# Matching a minibinder to a surface of mixed chemistry

This site on the DUF4406 domain-containing protein from Lactococcus places hydrophobic side chains beside charges of both signs. A binder has to cover the oily patches without cutting a charge off from water and leaving it unpartnered. All structures and binding effects described here come from computation, not experiment.

Target sequence: MIKKWYLSTPMNGKTEKEIQAALQRGIDWVNNRGEEYHNPYNPANAKFVKGKVIDPKPIKMLAEAIKPMDDCTGILIIGDRKSLDLSKGCFIEHEVALEYGKDRVFLE

Starting minibinder, 73 residues: MSRKEQLRRRVERLAARLRARGLTETDIEYLVALEVLADAFPEDRGPFERIFQRLLELLMEQARERREAERRQ

This is the structural model for those sequences.
Amino acid sequence: MIKKWYLSTPMNGKTEKEIQAALQRGIDWVNNRGEEYHNPYNPANAKFVKGKVIDPKPIKMLAEAIKPMDDCTGILIIGDRKSLDLSKGCFIEHEVALEYGKDRVFLE
Amino acid sequence: MSRKEQLRRRVERLAARLRARGLTETDIEYLVALEVLADAFPEDRGPFERIFQRLLELLMEQARERREAERRQ
């Protein structure tokens, strides 16, 4: 079975550059293992104020972002402890992965 | 009353109750999103309700901690 990782990283209060840098760390981690990933990041769902994401609409985020997790074998959660502690989006994605028996890996 | 209108009113009542308990608007949005998601995918209602309860517990503890910190300052 080929592993496929749903990429999860905090967005609220982050710039596009910060989000892409975190996602790239996750992509590199997955590629170094010869595995697959799904990147759910959609900038159309994010609102930027002075270059930083503010509070994306949670219903759209959950509906569009979580559906592809069904096709993944695991979740890769990317970020430092402080950012993750403040991210309700990552919390929800982590809890969905747990409820549906997906592998869970944290990458700082 | 349509199903969409019934859901909207249910969500509004839920949001009002959560706001009265001291949750932030951001906290409420995530809890409301889980309620809406559970309604849209009935076969996944059980898991989403469990996630809702765990998130609610976390958010209520955080709200309690904020109130305690403000009183000590």

The binder presents its second and third helices to a largely helical site, which includes target residues I59, L62, F91, I92 and V96, the basic K88, and the acidic D55, E95 and E99. Each mutant is made from the template, meaning the best design so far, and compared with it. Mutations are always in the binder.

## Mutant 1

Q: What do P47Y and R54H, both in helix 3, do together?

A: The mutant ranks lower. In the template, P47 rests against target E99 and Y100, and R54 forms salt bridges with target E95 and E99. The mutant cannot be placed reliably. A shorter, mostly neutral histidine may lose those bridges, but the tyrosine could also be responsible.

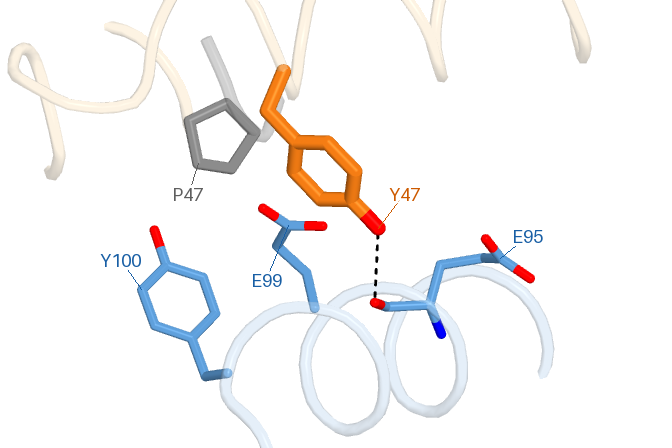
P47Y near target E95, E99 and Y100, with the old side chain gray, the new one orange and target residues blue. In every panel, a dashed line is a polar contact in that particular model; the text counts only contacts that most of the models share.

## Mutant 2

Q: How does Y30T in helix 2 fare with L59Y in helix 3?

A: Computed binding goes down. Y30 lies against target K88 and I92, and binder L59 also meets that lysine. The new contacts are uncertain, though threonine probably covers less surface than the ring it replaces.

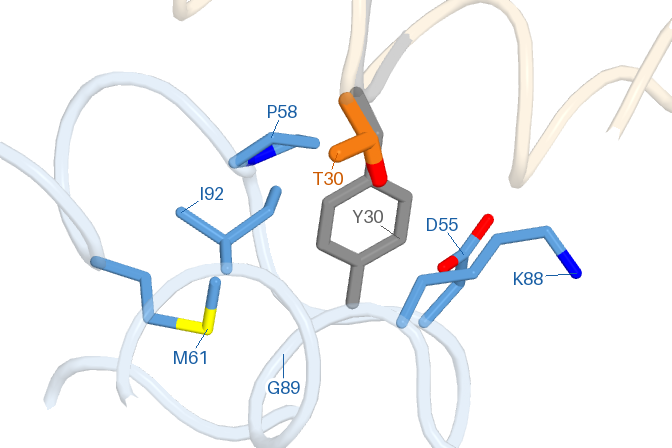
Y30T, overlaid on the template's pose, with target P58, M61, K88 and I92.

## Mutant 3

Q: What follows from L34A alone, in helix 2?

A: It is predicted to be harmful. L34 contacts target I92, and with alanine no dependable binding arrangement emerges. Trimming the leucine to a methyl group likely leaves a gap in the hydrophobic packing.

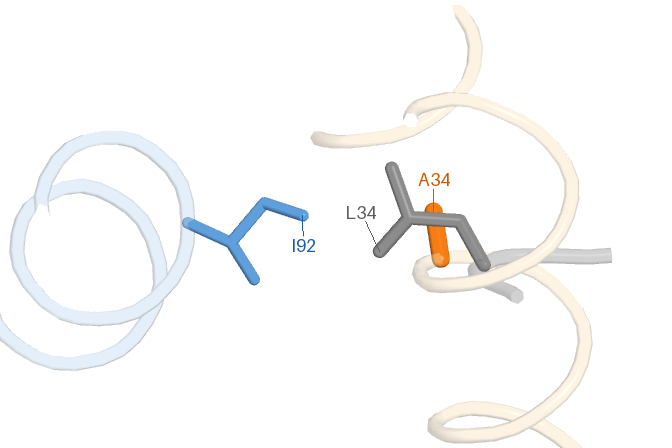
L34A beside target I92.

## Mutant 4

Q: How does L59K in helix 3 affect the design?

A: It is predicted to impair binding. Binder L59 sits against target K88, whose long hydrocarbon stem can accept a nonpolar neighbor. The new lysine's position is unresolved, but it plausibly brings two positive charges together.

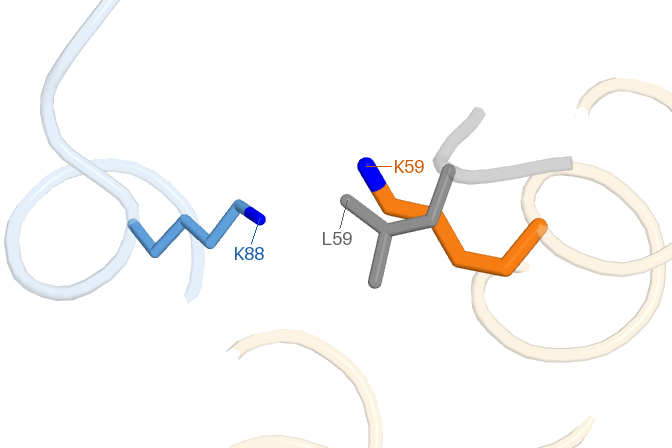
L59K beside target K88.

## Mutant 5

Q: What happens when helix 3 takes R50F and L58V?

A: The design ranks lower. R50 pairs with target E99, and binder L58 contacts target F91. No trustworthy complex results. Phenylalanine cannot form a salt bridge and valine has less reach than leucine, so either could explain the loss.

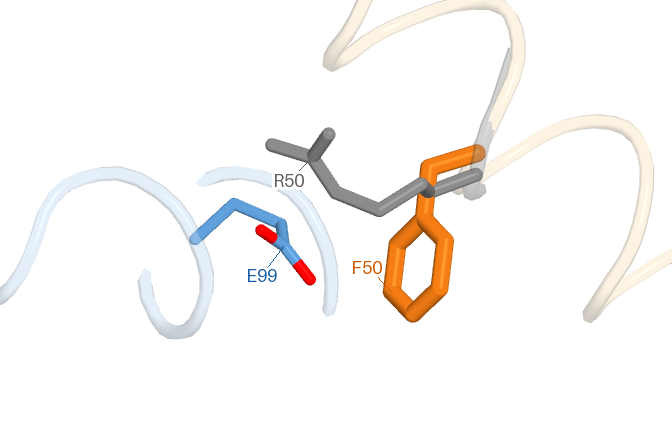
R50F beside target E99.

## Mutant 6

Q: What is the effect of D27W in helix 2?

A: Computed binding drops. D27 makes a salt bridge with target K88, while the tryptophan mutant has no clear docking position. The likely cause is the missing negative charge, the added bulk, or both.

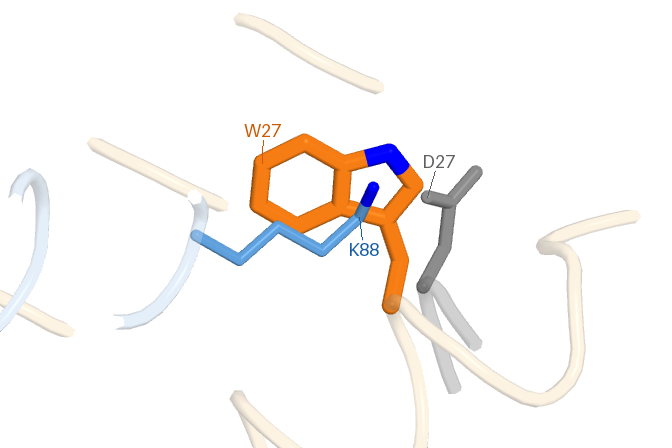
D27W beside target K88.

## Mutant 7

Q: Where do A33I in helix 2 and R54A in helix 3 leave the design?

A: It ranks below the template. A33 nestles against target I59 and L62, where isoleucine might be crowded, and alanine at 54 cannot bridge to target E95 and E99. With the mutant's placement uncertain, both explanations remain open.

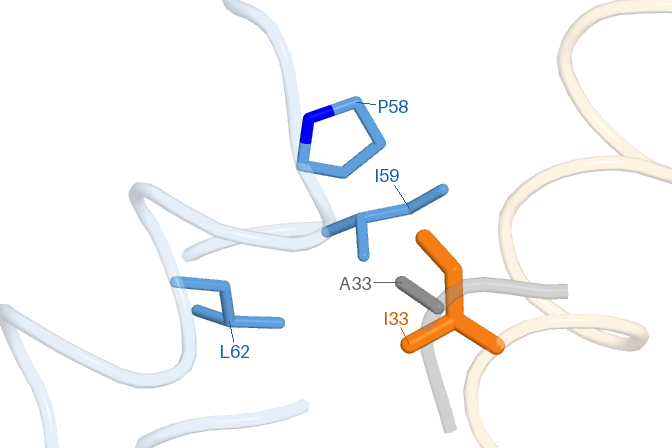
A33I among target P58, I59 and L62.

## Mutant 8

Q: What comes of pairing E29Q in helix 2 with R54E?

A: The pair is predicted to be harmful. E29 touches target P58 in the template, and the new contacts cannot be assigned. Reversing the charge at 54 would plausibly repel target E95 and E99, although that mutation is not tested alone.

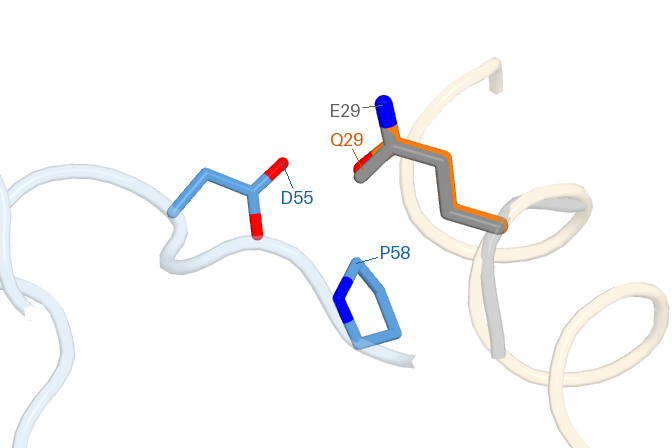
E29Q, overlaid on the template's pose, with target D55 and P58.

## Mutant 9

Q: What does F41Y, in a binder loop, do?

A: It is predicted to improve binding, and F41Y enters the template. The mutation adds a hydroxyl group, but neither ring makes a lasting contact with the target, so the contacts do not explain the gain.

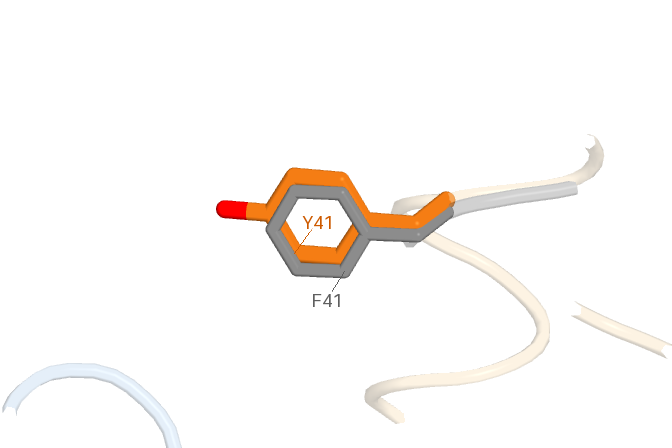
F41Y, with no target residue close enough to be drawn.

## Mutant 10

Q: How do Y30N and A33Y, both in helix 2, fare?

A: Computed binding falls sharply. In this template, Y30 contacts target P58, K88 and I92, and A33 contacts target P58 and I59. The mutant finds no convincing fit, perhaps because it removes a ring from a broad patch and adds one where space is tight.

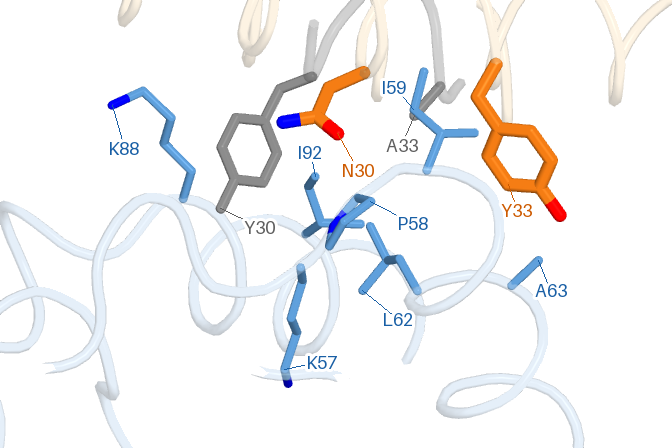
Y30N and A33Y with target P58, I59, L62, K88 and I92.

## Mutant 11

Q: What about E29G and Y30F in the same helix?

A: They are predicted to be harmless, ranking about level, and the template is kept. Position 29 only grazes target P58 before and after. F30 retains the contacts with target P58, K88 and I92 and adds target M61, while binder Q62 gains a hydrogen bond to target K88. This suggests that the ring at 30 matters more than its hydroxyl.

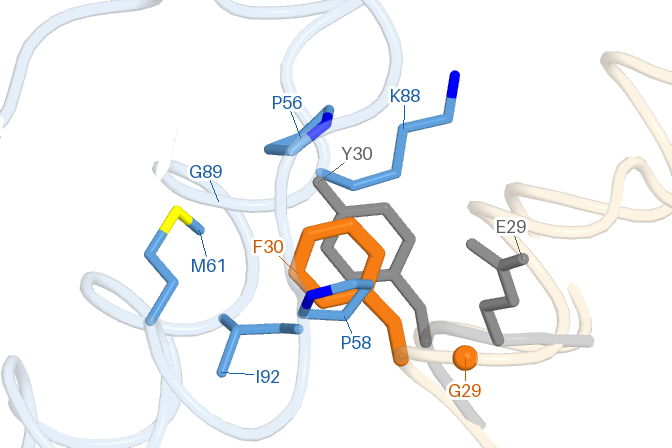
Y30F and E29G with target P58, M61, K88 and I92.

## Mutant 12

Q: What results from D27E in helix 2 plus F48R in helix 3?

A: The mutant ranks far lower. D27 pairs with target K88, F48 brushes target I66, and neither replacement can be located reliably. Glutamate keeps the charge but lengthens the side chain, while arginine may push a charge into hydrophobic surroundings. Either could contribute.

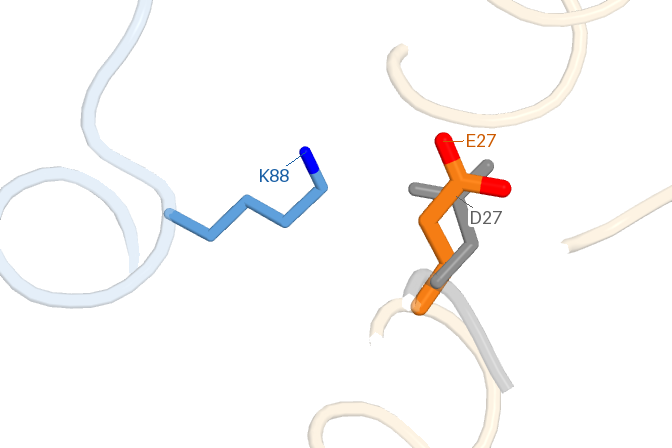
D27E beside target K88.

## Mutant 13

Q: How does the design respond to I51N and L55M in helix 3?

A: Computed binding goes down steeply. I51 lies across target E95, V96 and E99, and binder L55 meets target F91 and I92. The mutant's arrangement is unclear. Polar asparagine may disrupt this packing, and flexible methionine may fit less snugly.

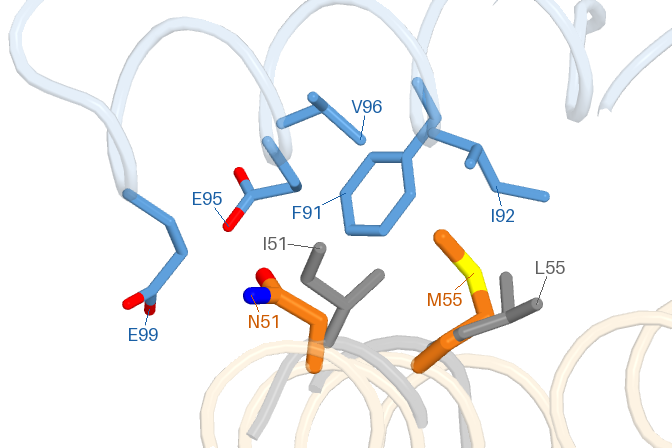
I51N and L55M, overlaid on the template's pose, with target F91, I92, E95, V96 and E99.

## Mutant 14

Q: What do the loop mutation D44L and R54Y do together?

A: They are predicted to be very harmful. D44 hydrogen-bonds to target Y100, and R54 leans on target E95 while bridging to it and to target E99. No reliable complex emerges, possibly because leucine cannot supply that hydrogen bond and tyrosine lacks the positive charge.

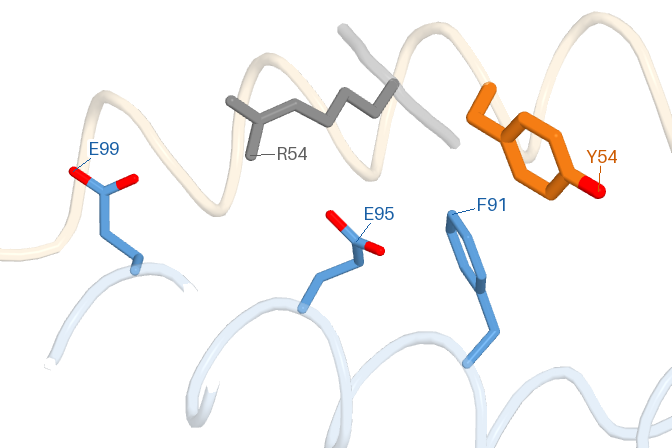
R54Y with target F91, E95 and E99.

## Mutant 15

Q: How does D44P fare alongside F48W?

A: It ranks far lower. P44 rests against target Y100 in place of the hydrogen bond. W48 contacts target V96, whereas F48 skims target I66, and binder Y41 now reaches target K67. The added packing may fail to offset the lost bond or a loop strained by proline.

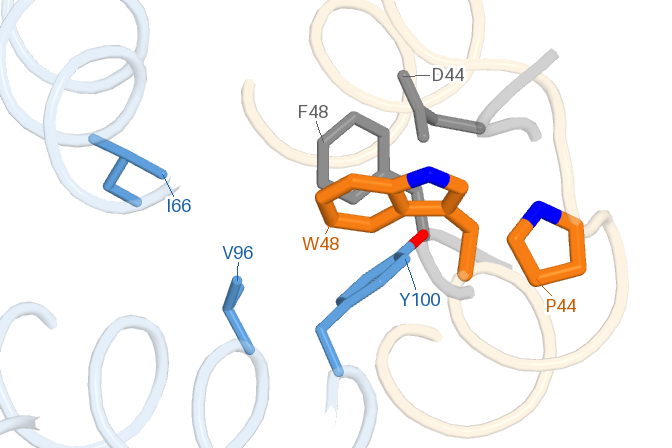
F48W and D44P with target I66, V96 and Y100.

## Mutant 16

Q: What is the effect of T26S and V32A in helix 2?

A: Computed binding goes up, and both mutations join the template. T26 hydrogen-bonds to target D55, whereas S26 bonds to target K88. Position 32 has no consistent target contact in either form. The change of partner may help, but its effect cannot be separated from that of V32A.

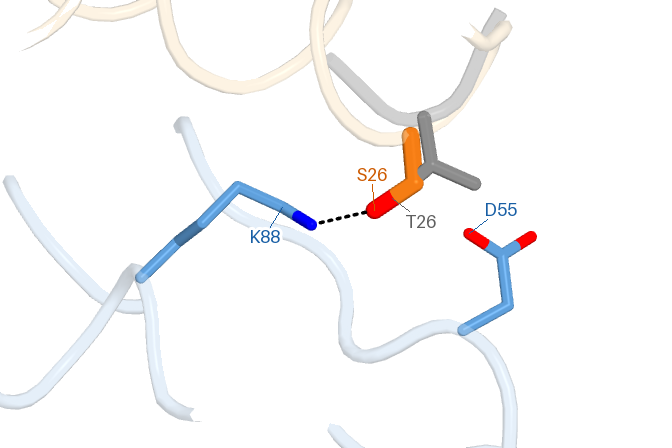
T26S with target D55 and K88.

## Mutant 17

Q: What happens with D27Q and L59E?

A: They are predicted to impair binding greatly. Both original residues meet target K88, D27 through a salt bridge and L59 through packing. The new contacts are undetermined, but an acid at 59 apparently cannot make up for removing both the acid at 27 and the leucine.

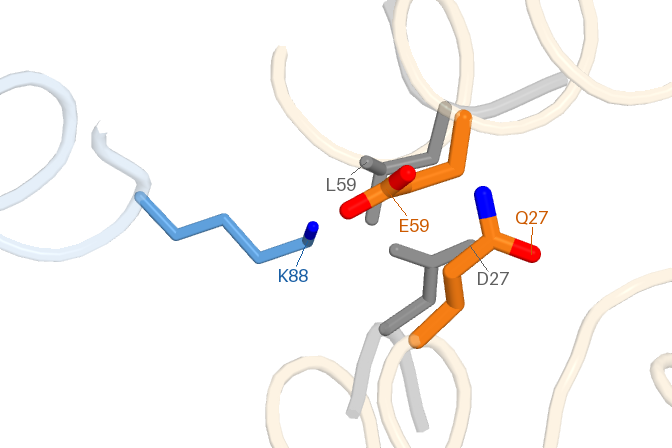
L59E and D27Q beside target K88.

## Mutant 18

Q: Where do E29N and L37V, in helix 2, leave the design?

A: It ranks higher, and both mutations are kept. In the template, E29 sits near the like charge of target D55, whereas neutral N29 just brushes target P58. L37 contacts target A63, while V37 meets target L62 and I66. Less repulsion, better hydrophobic fit, or both may account for the gain.

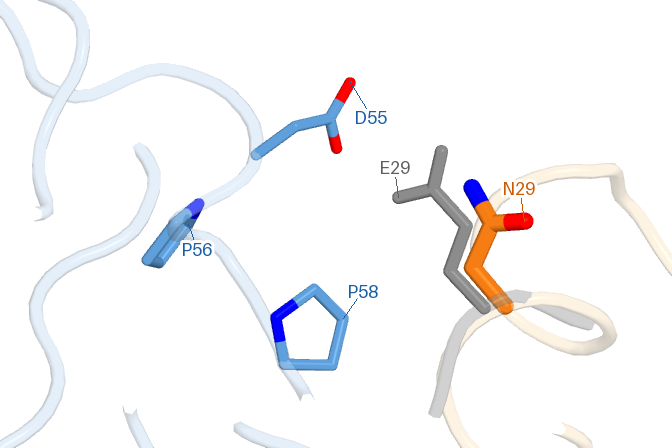
E29N with target D55, P56 and P58.

## The resulting design

Mutant 18 is the best overall, carrying T26S, E29N, V32A, L37V and F41Y. It ranks far above the starting design, and its interface is predicted with confidence.

Final sequence: MSRKEQLRRRVERLAARLRARGLTESDINYLAALEVVADAYPEDRGPFERIFQRLLELLMEQARERREAERRQ

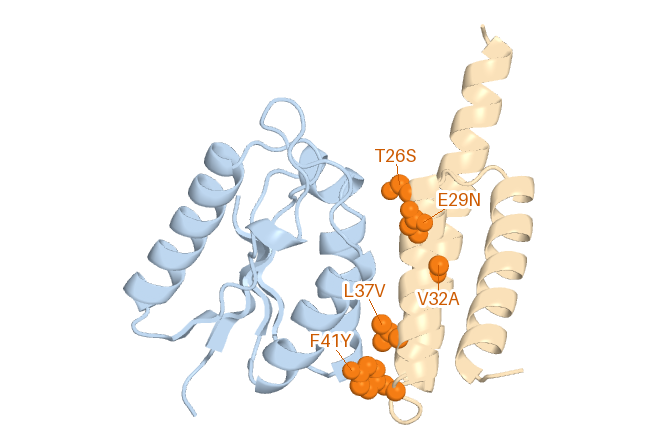
The final complex, with the target pale blue, the binder pale orange and side chains that differ from the start as orange spheres.

## What this target wants from a binder

The predictions favor a hydrophobic center. In binder helix 2, this means an aromatic ring at 30 against target P58, M61, K88 and I92, a small residue at 33, leucine at 34 against target L62 and I92, and valine at 37. In helix 3, binder P47, F48, I51, L55 and L58 cover a patch that includes target I66, F91, I92, V96 and Y100.

Around that center, they favor matched polar partners. Target K88 receives aspartate from binder position 27, a serine hydroxyl from 26 and leucine packing from 59. Binder R50 and R54 answer the acidic patch of target E95 and E99, and binder D44 bonds to target Y100. A neutral residue at 29 may suit the nearby target D55.

Single mutations argue against alanine at 34, lysine at 59 and tryptophan at 27. Paired mutations suggest, less firmly, that a binder should avoid giving up its interface arginines or D44, adding bulk at 33, or putting polar side chains at 48 and 51 and small polar ones at 30.